# Side-chain variants of a minibinder against an anti-anti-sigma factor

Target, a gammaproteobacterial anti-anti-sigma regulatory factor: MSVETKSSTDGSVTISIRGQFDFGVVNQFRKAYEAHPQARSFCVDMRQTVRIDSSALGMLLNMRLYLGGNRAKIRIINCSNEIRKIFEIAKFEKSFIIESDADVL

Starting binder, 75 residues: SPDDERARRAKERLRRLVEEILRENPGLSPRSVRAIRFLQRMLVAFIVKNRSSPEAIARGFDRFKATVQNVIDSN

This is the structural model for those sequences.
């Protein structure tokens, strides 16, 4: 599993998570968003994310808190149906902009 | 084994924590209660998987509390 980061010219930063999004990447994930204090927005790309656990949910919420809570602009994209259902159950749509492959035009 | 006992104690601590949360928040909607119960089940699975690491379990509880607070704030 891995965490990769790309910056875009529009001021967004994309954090791509490959494999399992779990406790094993907690420091990598935290450093990824902390290293970009000038980012206008963040996108967490889950196209290659196979599985998430309880720790992943908390890591996303900690990211949101660090970036200013309600002021944070965080999109979560390319979720599998299984992962999207977990986010829905956990009420993540109230805190994040969640986009599936079907929502991308 | 010591790891199994750690997991058992952590699961009991979690059960008591959830009961306290629900008691302290009697106005939660049925959907919010179901969300908390789901998050509880996810942390149980995490505790079992990480039973050899007290540090991982402690961090798991911290993150669980954040996820529950998100549900409460969204109620």
């Amino acid at each position: 599993m891995s965490v990769e980061t790309k910056s875009s010219t529009d001021g967004s930063v994309t954090i791509s998570i490959r494999g399992q999004f779990d406790f094993g990447v907690v420091n990598q994930f935290r450093k990824a968003y902390e290293a970009h204090p000038q980012a206008r927005s963040f996108c967490v790309d889950m196209r290659q994310t196979v599985r998430i656990d309880s720790s992943a949910l908390g890591m996303l919420l900690n990211m949101r808190l660090y970036l200013g809570g309600n002021r944070a602009k965080i999109r979560i994209i390319n979720c599998s149906n299984e992962i999207r259902k977990i986010f829905e159950i956990a009420k993540f749509e109230k805190s994040f902009i969640i986009e599936s492959d079907a929502d991308v035009l | 084994s010591p790891d199994d006992e750690r997991a058992r104690r952590a699961k009991e601590r979690l059960r008591r924590l959830v009961e306290e949360i629900l008691r302290e928040n009697p106005g939660l909607s049925p959907r919010s209660v179901r969300a908390i119960r789901f998050l509880q089940r996810m942390l149980v699975a995490f505790i079992v998987k990480n039973r050899s690491s007290p540090e991982a379990i402690a961090r798991g509880f911290d993150r669980f509390k954040a996820t529950v607070q998100n549900v409460i704030d969204s109620n």

Binder helices 2 and 3 cover a largely hydrophobic site running from target Phe23, past Leu57 and Leu61, to Ile86 and Ile89. Target Lys91, Lys94 and Ser95 form a polar rim. All structures and binding outcomes here are computed, not measured. Each design is compared with the parent sequence, the best up to that point, and residues belong to the binder unless labelled as the target's.

## Positions facing target Leu61 and Ile89

Ala66 lies at the edge of contact with target Leu61. When Ala66→Ser is introduced into the parent sequence, predicted binding declines. Serine makes the same marginal contact, and its hydroxyl probably suits a leucine neighbour poorly.

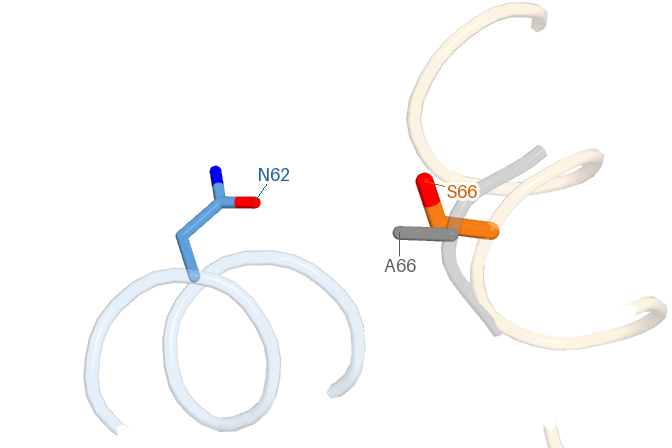
Ala66→Ser near target Asn62, with the old side chain gray, the new one orange and target residues blue. Throughout, dashed lines are the polar contacts of just the one model drawn; some don't hold up in repeat predictions, and the text doesn't count them.

Ala35 grazes target Ile89. Under Ala35→Ser, modelled binding is better, and the mutation is carried forward. Serine rests against target Ile89 and hydrogen-bonds to its backbone, plausibly outweighing the contacts that Arg31 and Ser74 lose with target Lys91.

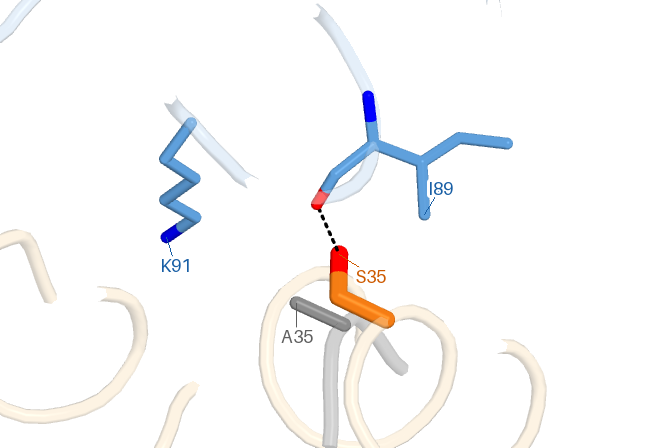
Ala35→Ser with target Ile89 and Lys91.

The next design combines Asp4→Glu, Ser35→Ala, Val44→Glu and Arg51→Ala; of these residues, only Ser35 has a steady partner, target Ile89. The predicted outcome is a large decline. The serine's hydrogen bond disappears, but the other mutations may also affect the binder's own fold, which the contacts cannot show.

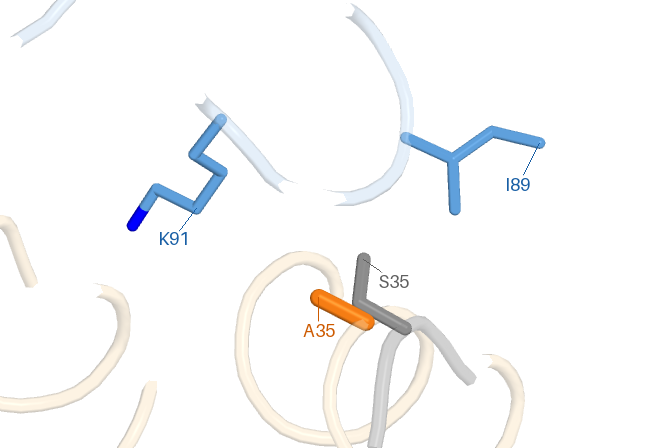
Ser35→Ala with target Ile89 and Lys91.

## The centre and its flanks

Ser35→Asn, Lys49→Leu, Thr67→Ile and Asn70→Asp come together. In the parent sequence, Ser35 bonds to target Ile89, Lys49 skims target Gln20 and Asp22, and Thr67 meets target Leu57. Asn70 touches target Leu61 and hydrogen-bonds to target Ala90 and Ser95. This variant shows a large loss in predicted affinity. It cannot be placed reliably on the target, so no single mutation can be blamed.

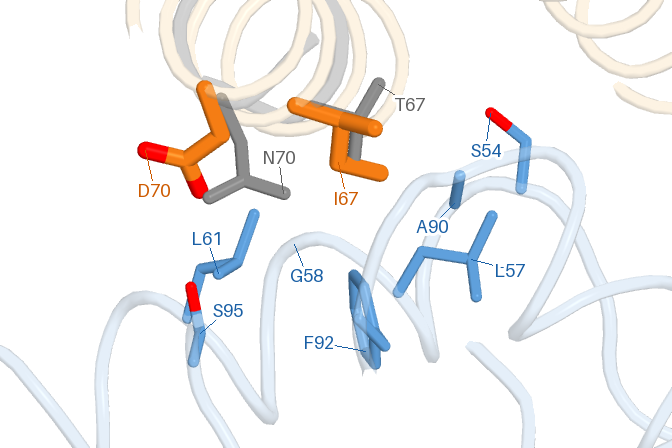
Thr67→Ile and Asn70→Asp, overlaid on the parent pose near target Leu57, Leu61, Ala90 and Ser95.

Ser32 bonds to target Lys91, Arg59 lies against target Phe23, Thr67 against target Leu57, and Ser74 against both rim lysines. When Ser32→Gln, Arg59→Trp, Thr67→Tyr and Ser74→Gln are introduced, predicted binding falls sharply. No dependable complex emerges. Crowding by Tyr67 is one possible cause.

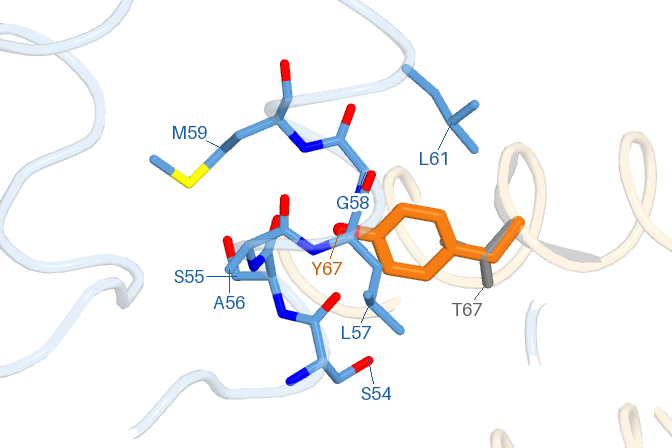
Thr67→Tyr, overlaid on the parent pose near target Leu57, Gly58 and Leu61.

Phe38 covers target Ile86 and Ile89. Under Phe38→Tyr, computed binding is essentially unaffected, and phenylalanine stays. Tyrosine keeps only the contact with target Ile89, suggesting that either ring serves there.

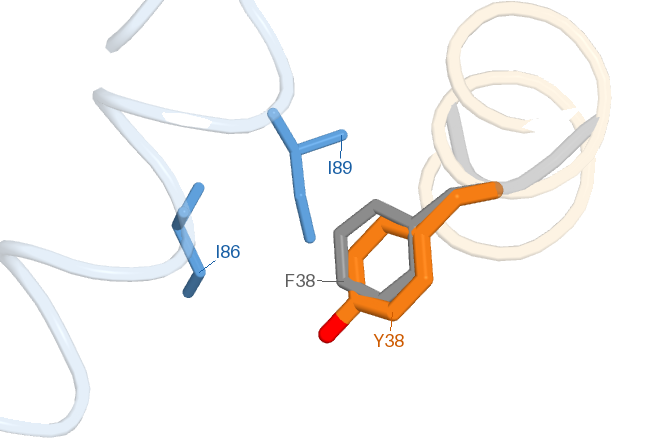
Phe38→Tyr with target Ile86 and Ile89.

## Helix 3 and the lysine rim

Ser74→His alters a residue lying against target Lys91 and Lys94. The predicted outcome is an improvement, and histidine joins the parent sequence. It retains both contacts and restores a backbone hydrogen bond to target Lys91. That bond has not tracked with earlier outcomes, so the ring's broader packing surface may matter more.

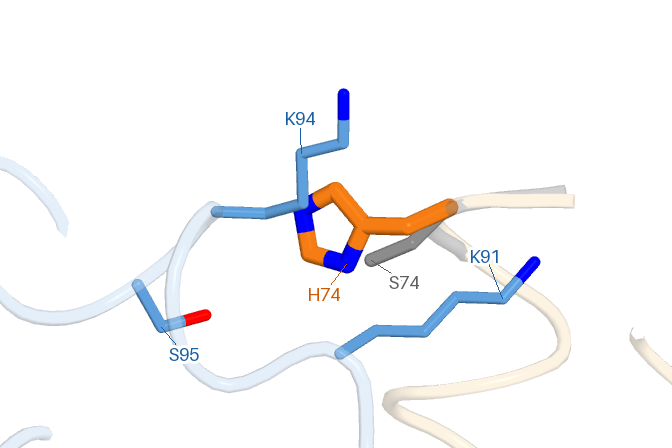
Ser74→His with target Lys91, Lys94 and Ser95.

The terminal Asn75 only brushes target Lys91. Variant Asn75→Asp shows no appreciable change in predicted affinity and is not retained. Aspartate remains equally peripheral, probably too loosely placed to exploit the lysine's charge.

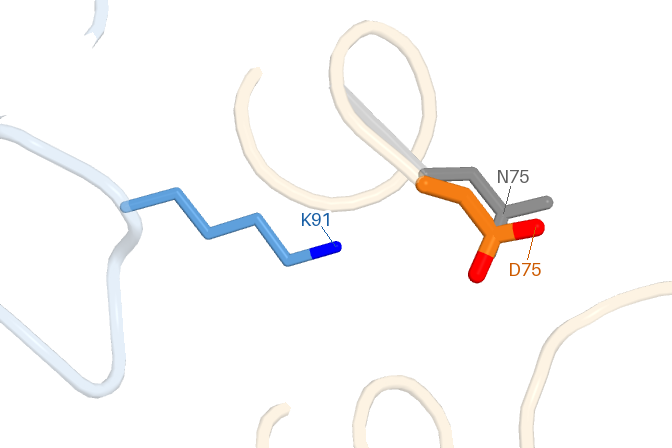
Asn75→Asp with target Lys91.

Phe38, Arg59 and Thr67 contact target Ile86/Ile89, Phe23 and Leu57, respectively, while Asn70 engages target Leu61, Ala90 and Ser95. When Phe38→Gln, Arg59→Tyr, Thr67→Tyr and Asn70→Gln are introduced, modelled binding declines steeply. The binder's placement becomes uncertain. All three designs with this result so far enlarge residue 67, which suggests limited room there, although none isolates the effect.

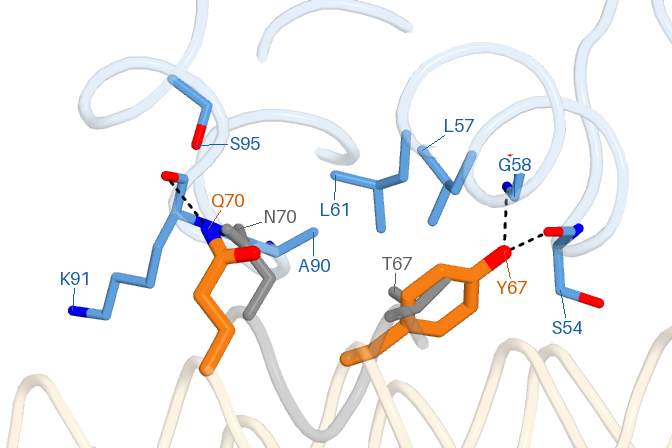
Thr67→Tyr and Asn70→Gln with target Leu57, Gly58, Leu61 and Ser95.

Thr67 sits against target Leu57. Under Thr67→Ser, predicted binding is worse. Serine only grazes target Leu57, Gly58 and Leu61, so threonine's methyl group probably supplies useful packing. A new hydrogen bond from Lys49 to target Gln20 apparently does not compensate.

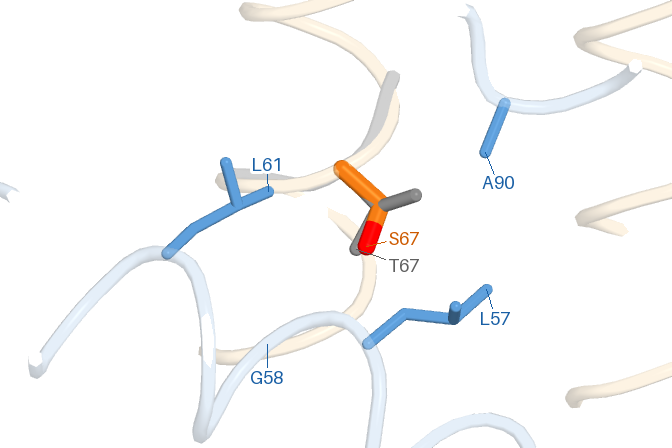
Thr67→Ser with target Leu57, Gly58, Leu61 and Ala90.

Val71→Asp replaces a side chain nestled against target Ala90 and Lys91. The computed outcome is a large decline in binding. The binder adopts a different pose, with Asp71 forming a salt bridge to target Arg30. The original arrangement probably cannot accommodate a carboxylate in place of nonpolar packing.

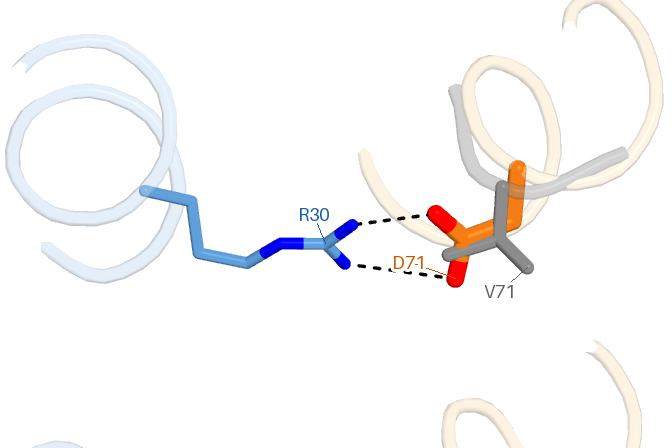
Val71→Asp with target Arg30, the parent binder overlaid on the variant's pose.

## The surface around target Phe23

The next design carries Ser35→Ala, Arg59→Phe, Arg63→Ala and Ala66→Leu. Beforehand, Ser35 bonds to target Ile89, Arg59 meets target Phe23, and Ala66 scarcely reaches target Leu61. Arg63 hydrogen-bonds to target Ser55 and lies across target Gly58 and Met59. The variant gains predicted affinity and becomes the parent sequence.

Phe59 now contacts target Phe23, Val26, Ser55 and Met59, and Leu66 settles against target Leu61. Ala35 still touches target Ile89, while Ala63 makes little contact. Met42 and Leu43 gain backbone hydrogen bonds to target Ser54. Wider hydrophobic coverage plausibly outweighs the lost side-chain hydrogen bonds, but the credit belongs to the set.

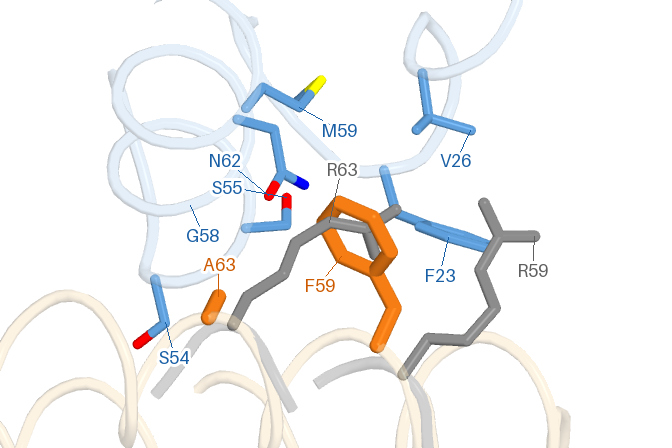
Arg63→Ala and Arg59→Phe with target Phe23, Val26, Ser55 and Met59.

## The rim and target Ser54

Ser32 bonds to target Lys91, and Asn70 to target Ala90, Lys91 and Ser95. His74 meets both rim lysines, while Lys65 has no steady target contact. When Ser32→Thr, Lys65→Arg, Asn70→Phe and His74→Asn are introduced, predicted binding holds steady, and the parent sequence stands. Thr32 and Asn74 preserve the bonds to target Lys91. Phe70 packs against target Leu61, Lys91, Phe92 and Ser95, perhaps offsetting the loss of asparagine's hydrogen bonds.

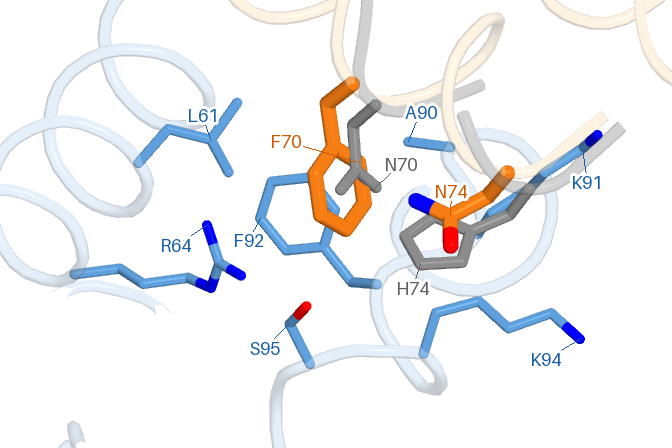
Asn70→Phe and His74→Asn with target Leu61, Lys91, Phe92 and Lys94.

Asn70 bonds to target Ser95 and the backbone of target Ala90 and Lys91. Under Asn70→His, modelled binding is about the same, so asparagine remains. Histidine gives up the bond to target Lys91 but lies against target Leu61, Lys91 and Phe92, apparently an even exchange.

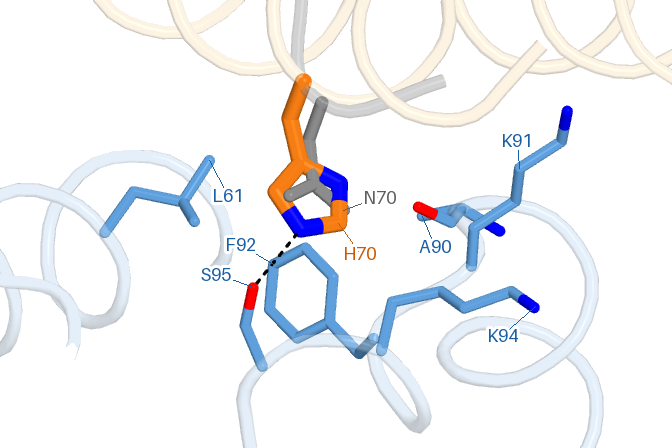
Asn70→His with target Leu61, Ala90, Phe92 and Ser95.

Leu43→Arg, Ala56→Leu, His74→Asp and Asn75→Glu are made together. Leu43 has a backbone hydrogen bond with target Ser54, Ala56 touches target Phe23, His74 engages both rim lysines, and Asn75 brushes target Lys91. The predicted outcome is a decline in binding. Asp74 forms salt bridges with both lysines and Glu75 with target Lys91, but backbone bonds to target Ser54 and Lys91 vanish, and Phe46 loses target Phe23 and Asp53. Charge pairs at the rim, probably exposed to water, may not repay these losses.

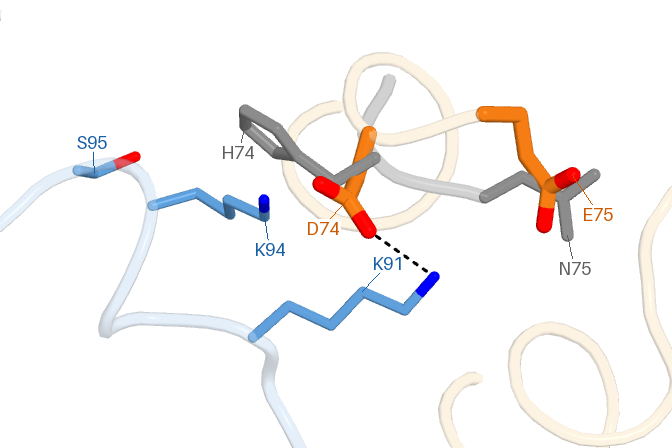
His74→Asp and Asn75→Glu with target Lys91, Lys94 and Ser95.

Leu43→His alone alters the same partner of target Ser54. The variant shows no clear change in predicted affinity and is not kept. Histidine touches and hydrogen-bonds to target Ser54, possibly balancing the loss of Met42's backbone bond and some Phe46 packing.

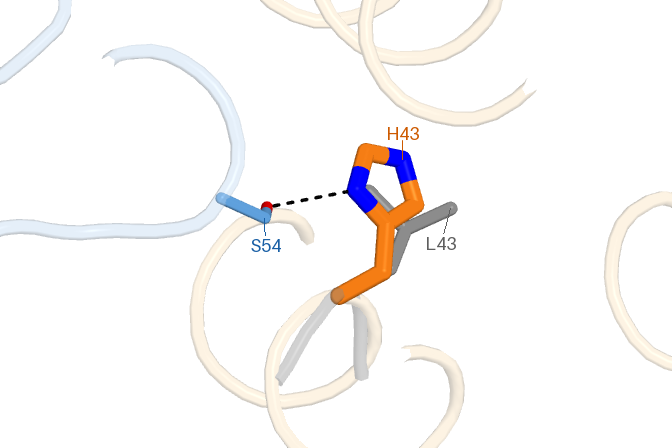
Leu43→His with target Ser54.

## The complete interface

The best design carries Arg59→Phe, Arg63→Ala, Ala66→Leu and Ser74→His, with position 35 back at alanine. It is predicted to bind far better than the start, with a confidently modelled interface.

Final sequence: SPDDERARRAKERLRRLVEEILRENPGLSPRSVRAIRFLQRMLVAFIVKNRSSPEAIAFGFDAFKLTVQNVIDHN

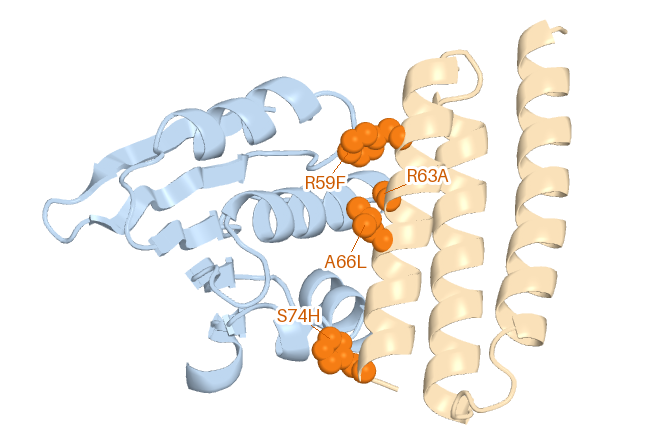
The final complex, with the target pale blue, the binder pale orange and side chains that differ from the start as orange spheres.

The predictions favor hydrophobic coverage from two helices. Phe38 and Met42 cover target Ile86, Ile89 and Leu57 between them, Phe46 and Phe59 meet target Phe23, and Leu66 reaches target Leu61. Phe59, Ala63 and Leu66 are supported only in combination. Single mutations favor threonine over serine at 67, valine over aspartate at 71, and histidine over serine at 74. Serine at 35 helps alone but is not essential. Position 38 tolerates tyrosine, and positions 43 and 70 accept histidine.

The predictions disfavor serine at 66 or 67, a negative charge at 71 and, less certainly, bulk at 67. They give no support to adding acidic residues opposite the rim lysines at the expense of packing and backbone hydrogen bonds.